# Editing a minibinder against a rhodanese domain-containing protein

The target is a rhodanese domain-containing protein from Porticoccaceae bacterium.

Target sequence: MTIDSSSTHMRHTSRVSATDILIDVRHPADAEQKPLSIPDIQILNIPFFNLEQQLGALDKTCSYLLYCDKGIMSRLQAQLMRDKGFEQVAVYNQIT

Starting binder sequence: SEEELEEIEKFLERLLELMEEANELMKKIKDEEEKEKLIEEIMKEYADEDEDIRDIVIFFAHKKKDDPSVDPEDIVEKVYKILIEALEE

Co-folded model of the target and the binder:
Amino acid sequence: MTIDSSSTHMRHTSRVSATDILIDVRHPADAEQKPLSIPDIQILNIPFFNLEQQLGALDKTCSYLLYCDKGIMSRLQAQLMRDKGFEQVAVYNQIT
Amino acid sequence: SEEELEEIEKFLERLLELMEEANELMKKIKDEEEKEKLIEEIMKEYADEDEDIRDIVIFFAHKKKDDPSVDPEDIVEKVYKILIEALEE
Repeated sequence: MTIDSSSTHMRHTSRVSATDILIDVRHPADAEQKPLSIPDIQILNIPFFNLEQQLGALDKTCSYLLYCDKGIMSRLQAQLMRDKGFEQVAVYNQIT
Repeated sequence: SEEELEEIEKFLERLLELMEEANELMKKIKDEEEKEKLIEEIMKEYADEDEDIRDIVIFFAHKKKDDPSVDPEDIVEKVYKILIEALEE
């Protein structure tokens, strides 16, 4: 069985555009302790354990950037969104 | 590199170990409130673990609560692919 490896690779970016919607998928305890602050962008706080149930409320035509501290969970959640038909999904990496 | 692959293997072995523990505990619990308490305890018990491992175990536990057919191996496979792709960056 040949699997299309291009479908598993998740784009990452450290740049955010004003039309992107950022989804902070971190555990609420971590998000509360270290809040994201990015001006002029919509930020949704949807913990990784709630995202799948809330996908029906999200507009599939929008561009989403998923965030967590190290990128593993955000990539897991981004792939889940892509599997559900979201085409403009990437992960956001803060440059430190 | 071989060193980076070895680190990935150790990460996945620990992740699987902890998810199997959570899996067995979740199987014994029938009360939804008790399942939620277990998940909260996992957050505290594994606070000193790798943050990613902790969160992935919590993700698995929540998913297992909603879908008993999910197995730790399903999650490990996805994480493996993510970690391998990260090596290519």

No experiments stand behind the structures or binding outcomes described here; all are computed predictions.

## Variant 1

Up, down or flat: binding after the binder edits M43L/R54W/D55G?

Prediction: Down, by a large margin. In the binder's second helix, L43 loses the packing that methionine makes against target H27. In its third, W54 reaches H27 but gives up a salt bridge to target D30, while G55 only grazes target F48 and M73. Glycine may also loosen the helix, but no single edit can be blamed. The starting design remains the template, the best design so far and the base for the next edits.

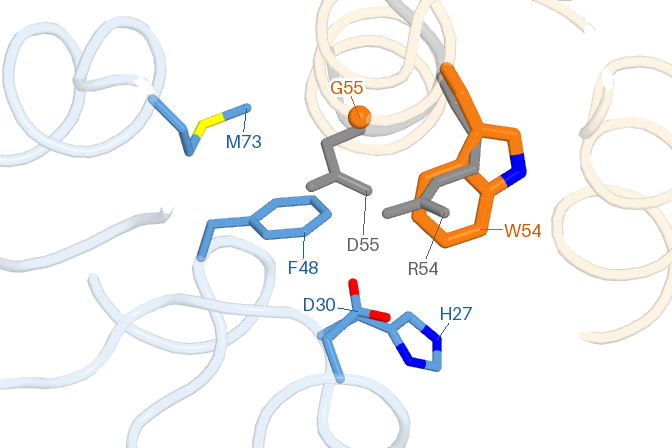
Binder edits R54W/D55G near target H27, D30, F48 and M73, with old side chains gray, new ones orange and target residues blue. Dashes in these pictures mark polar contacts in a single prediction; the discussion ignores those that don't recur across predictions.

## Variant 2

Is E85D harmful or helpful?

Prediction: Neither, apparently. E85, in the binder's fourth helix, rests against target H9. The shorter aspartate keeps the charge but only brushes target T8 and H9, which suggests that this packing contributes little. The template is unchanged.

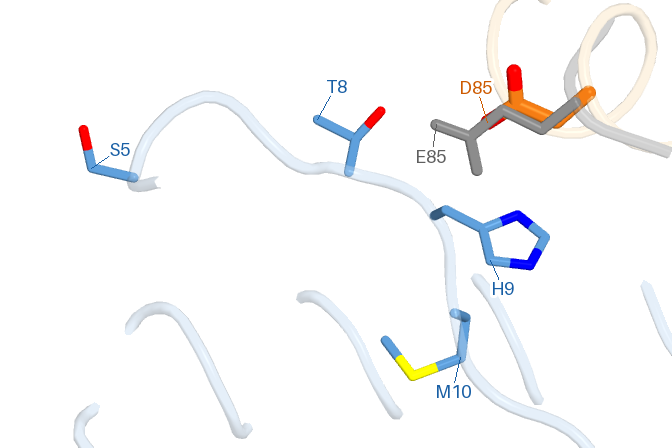
Binder edit E85D beside target T8, H9 and M10.

## Variant 3

Would you expect E51Y/D55H/E89K to help this binder engage the target?

Prediction: No, it should hinder engagement severely. In the template, third-helix E51 lies near target D30 and D69, and D55 lies near D30 while packing on target F48. Removing these like charges might seem attractive, but the variant also reverses the charge of E89, the binder's last residue, which pairs with target R75. The model cannot place this variant reliably, so its new contacts are unknown. The edits are discarded.

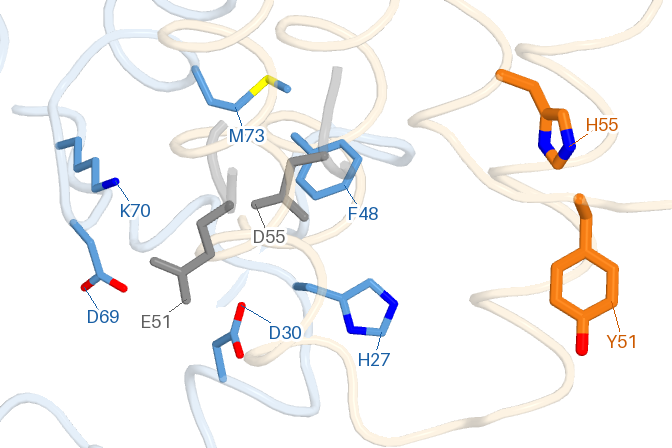
Binder edits E51Y/D55H, laid onto the template's pose, near target D30, F48, D69 and K70.

## Variant 4

What does A86M do to binding?

Prediction: It strengthens binding. Alanine at this fourth-helix position makes no lasting contact, whereas methionine packs against target G71, I72 and R75. Binder I82 also gains contact with I72. The long, flexible, nonpolar side chain probably fills space that alanine leaves empty. This variant becomes the template.

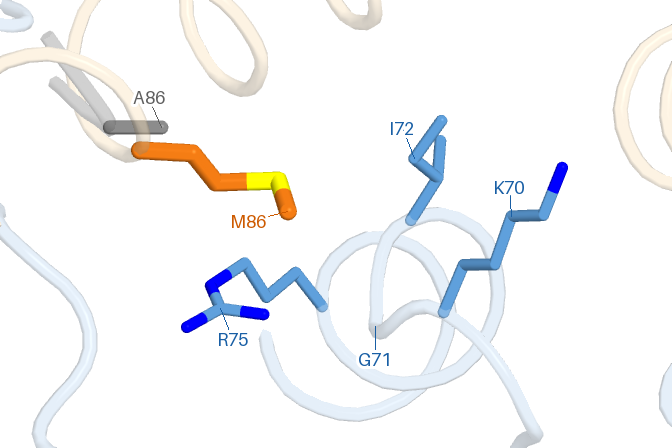
Binder edit A86M beside target K70, G71, I72 and R75.

## Variant 5

Would dropping E85L from the panel mean missing a better binder?

Prediction: No, it binds about the same. Leucine keeps glutamate's contact with target H9 and adds target T8, while binder I82 loses touch with target I72. Position 85 evidently does not need a negative charge, and a nonpolar replacement brings no net benefit. The template keeps E85.

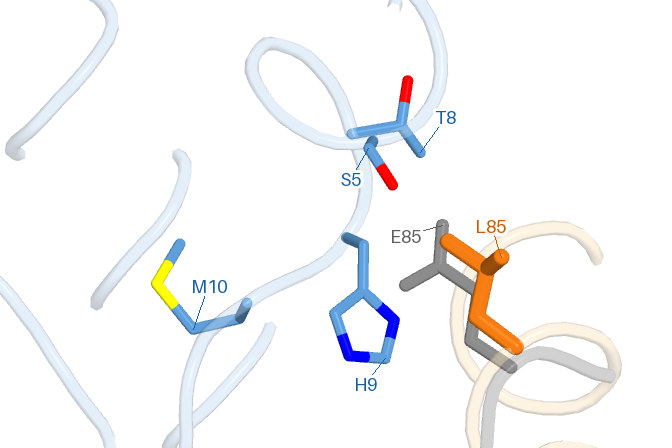
Binder edit E85L beside target T8, H9 and M10.

## Variant 6

Up, down or flat: binding after R54L?

Prediction: Flat. The third-helix arginine forms a salt bridge with target D30, and leucine has no stable contact at all. The bridge therefore seems dispensable, perhaps because pairing two charges barely repays the cost of drawing them away from water. The template keeps R54.

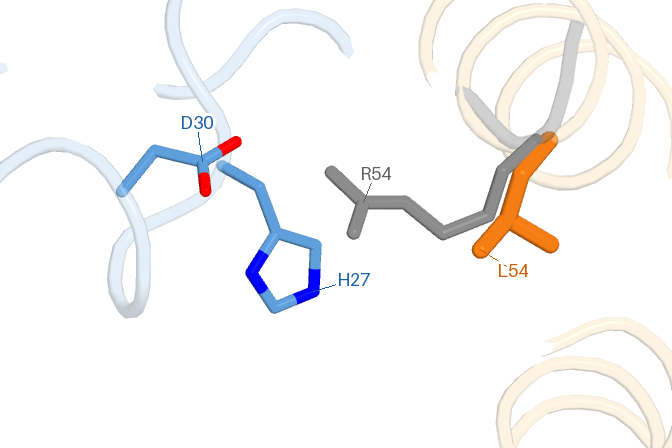
Binder edit R54L near target H27 and D30.

## Variant 7

Is E13R/L16E/E88N harmful or helpful?

Prediction: Helpful, apparently. Binder positions 13 and 16 lie in the first helix and 88 in the fourth, and none has a lasting target contact before or after, so contacts do not explain the gain. A less negative overall charge or an effect on the binder's fold might contribute, but no edit can be credited individually. All three join A86M in the new template.

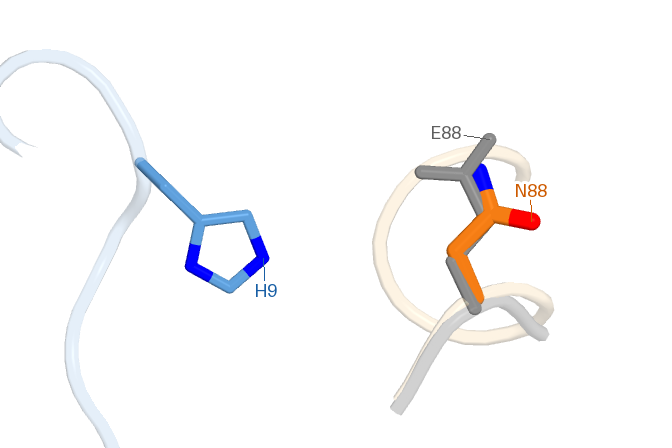
Binder edit E88N with target H9.

## Variant 8

Would you expect D52A/H62R/E89K to help this binder engage the target?

Prediction: No, it should greatly hinder engagement. In the third helix, A52 keeps only a trace of aspartate's packing against target K70 and I72, and R62 loses most of histidine's contact with target F49. K89 scarcely reaches target H12 and cannot form glutamate's salt bridge with target R75. Binder M86 also loses target G71 and I72. Any of these losses could contribute, and the template stands.

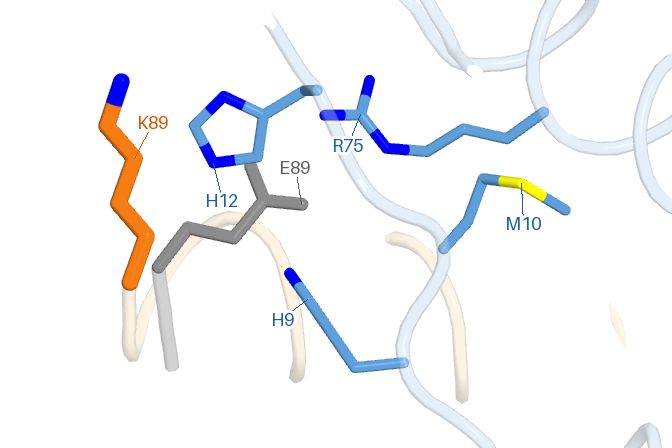
Binder edit E89K near target H9, H12 and R75.

## Variant 9

What does E85D do to binding on the current template?

Prediction: Nothing notable; binding holds steady. Aspartate again makes only a glancing contact with target H9, where glutamate packs. Binder F59 picks up target L80, without evident benefit. The same outcome on two templates supports position 85 being tolerant. The edit is not kept.

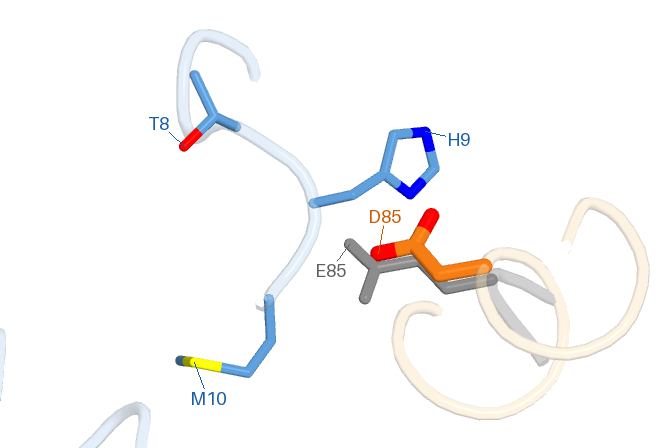
Binder edit E85D beside target T8, H9 and M10.

## Variant 10

Would dropping K63Y from the panel mean missing a better binder?

Prediction: No, drop it; binding declines. K63, in the binder's third helix, forms a salt bridge with target E52, which the uncharged tyrosine hardly reaches. Binder I82 also loses target I72, but that happens without penalty in variant 5. The lost charge pair is thus the likelier cause, and the template keeps K63.

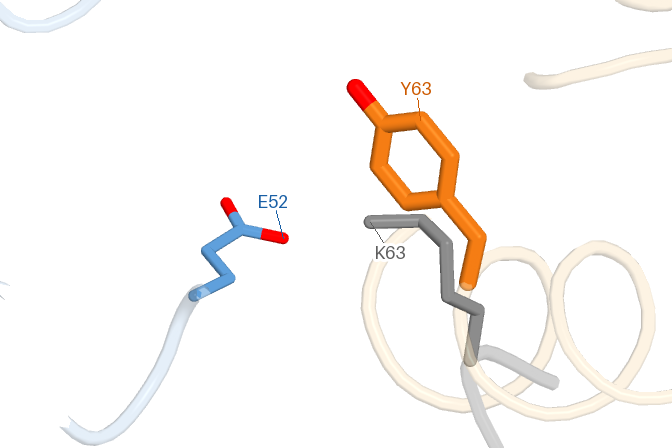
Binder edit K63Y beside target E52.

## Variant 11

Up, down or flat: binding after D52W/H62S/I82F?

Prediction: Sharply down. W52 still packs against target K70 and I72, but lacks the negative charge that could complement the lysine. The small S62 gives up most of the contact with target F49. In the fourth helix, F82 keeps target R75 and L76 but loses I72. Binder I39, F59 and V79 gain contacts, so new contacts alone do not ensure a better fit. The edits' effects cannot be separated, and none is kept.

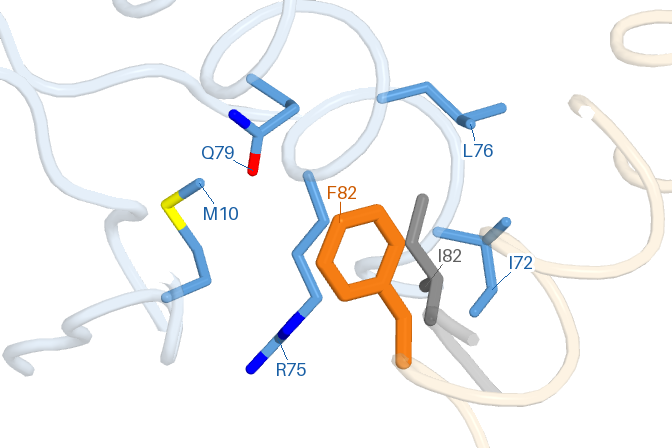
Binder edit I82F among target I72, R75, L76 and Q79.

## Variant 12

Is F11D/E85D/E89Y harmful or helpful?

Prediction: Very harmful, apparently. First-helix F11 only brushes target I72, and D11 has no lasting contact. D85 hydrogen-bonds to target H9, while Y89 packs against target H9 and H12 but forfeits the R75 salt bridge. Since E85D alone is neutral, suspicion falls on the lost bridge or on F11D, which may disturb the binder's own nonpolar packing. The template is unchanged.

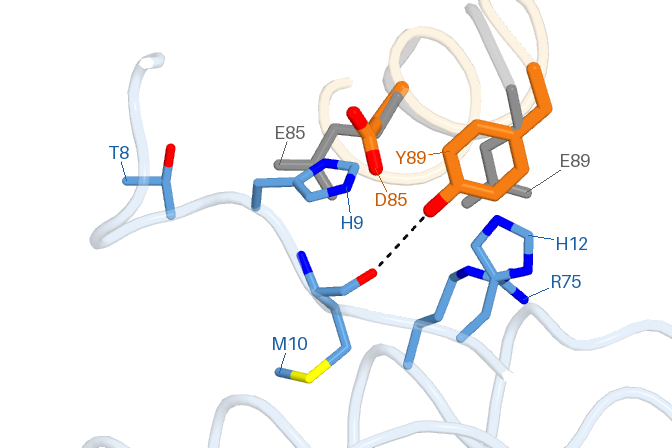
Binder edits E85D/E89Y near target H9, H12 and R75.

## Variant 13

Would you expect E89P to help this binder engage the target?

Prediction: No, it should hinder engagement. Proline at the binder's tip loses the salt bridge to target R75 and most of the packing against target H12. A new hydrogen bond from binder E85 to the backbone of target M10 does not compensate. This lone edit suggests that glutamate's reach and charge matter, though proline's rigid backbone could also contribute. E89 stays.

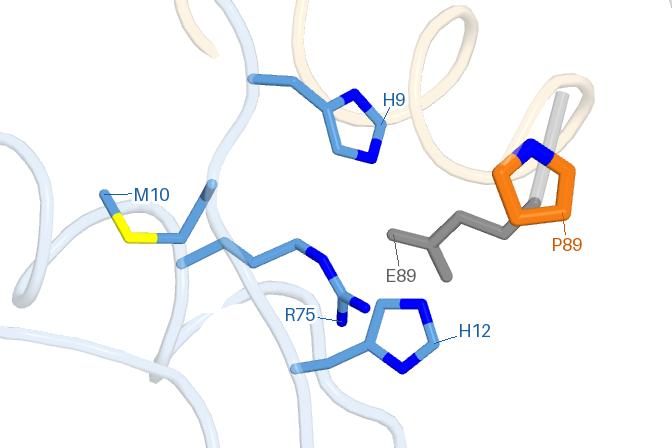
Binder edit E89P near target M10, H12 and R75.

## Variant 14

What does D55E/I58A/K78Y do to binding?

Prediction: It weakens binding. E55 remains close to the like charge of target D30, and both E55 and A58 still touch target F48, although alanine offers less nonpolar surface than isoleucine. Fourth-helix Y78 keeps target L76, adds Q79 and hydrogen-bonds to target D83. Elsewhere, binder M43, R54 and I82 lose their respective contacts with target H27, D30 and I72. The gains apparently fail to offset the losses, with no one edit implicated. The template stands.

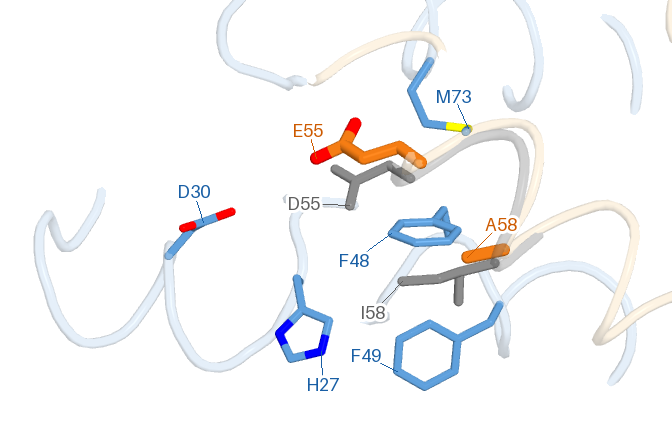
Binder edits D55E/I58A near target H27, D30, F48 and F49.

## Variant 15

Would dropping R54E from the panel mean missing a better binder?

Prediction: No, drop it; binding declines steeply. Glutamate loses the salt bridge to target D30 and makes no stable contact. Leucine does the same without penalty, so the missing bridge cannot be the whole explanation. More likely, another negative charge is unwelcome near target D30, where binder E51 and D55 already crowd. R54 stays.

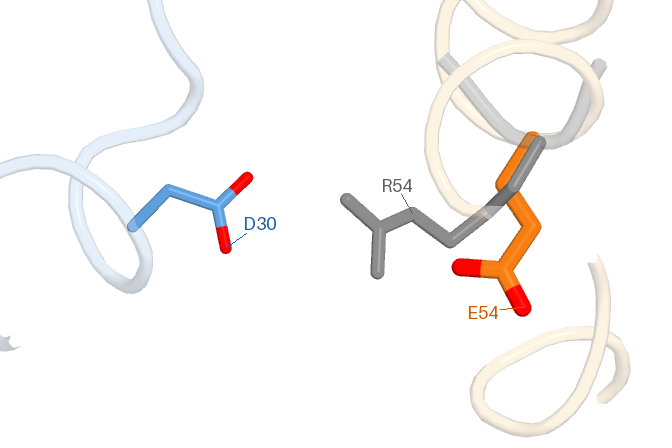
Binder edit R54E near target D30.

## Variant 16

Up, down or flat: binding after D52E/H62I/I82E?

Prediction: Down. Binder E52 preserves aspartate's charge and its packing against target K70 and I72. I62 only grazes target F49, however, and E82 keeps target R75 while losing I72 and L76. Carboxylate is a poor partner for those two nonpolar side chains, which may explain part of the decline, although that edit is not tested alone. The template is retained.

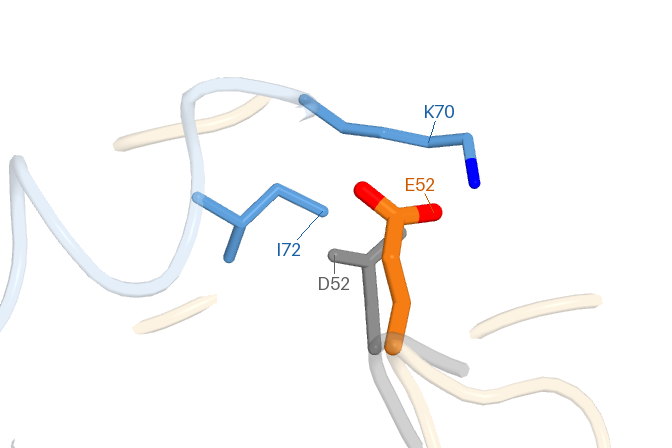
Binder edit D52E beside target K70 and I72.

## The final design

The best design is variant 7, carrying E13R/L16E/A86M/E88N. It is predicted to bind much better than the starting design, with a confidently modelled interface.

Final binder sequence: SEEELEEIEKFLRRLEELMEEANELMKKIKDEEEKEKLIEEIMKEYADEDEDIRDIVIFFAHKKKDDPSVDPEDIVEKVYKILIEMLNE

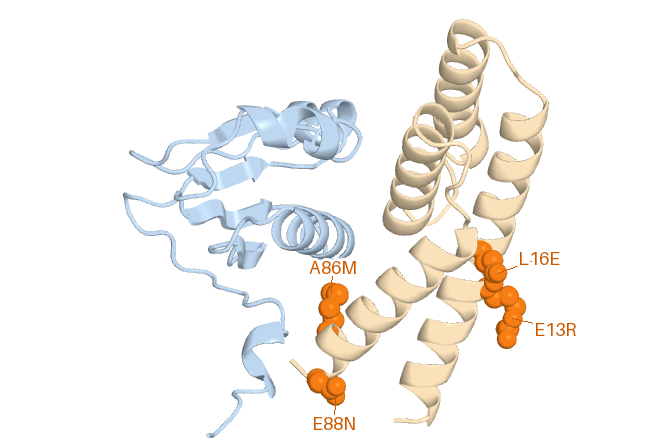
The final complex, with the target pale blue, the binder pale orange and side chains that differ from the start shown as orange spheres.

## What this target wants from a binder

The predictions favor nonpolar packing around target I72, R75 and L76. Methionine at binder position 86 is the one individually isolated improvement, and it sits alongside I82 and L83. On the binder's third helix, D55, I58 and F59 cover target F48, H62 meets F49, and D52 meets K70 and I72. Every variant altering 52, 62 or 82 fares worse, but each carries several edits, so keeping those residues is a precaution.

Two charge pairs appear worth preserving: a positive side chain at binder 63 for target E52, and a negative one at binder 89 for target R75. Binder position 54 accepts arginine or leucine, but the predictions weigh heavily against glutamate there, near target D30. Position 85 tolerates glutamate, aspartate or leucine. Finally, the modelled gain from R13, E16 and N88 favors keeping them as a set, even though none steadily touches the target.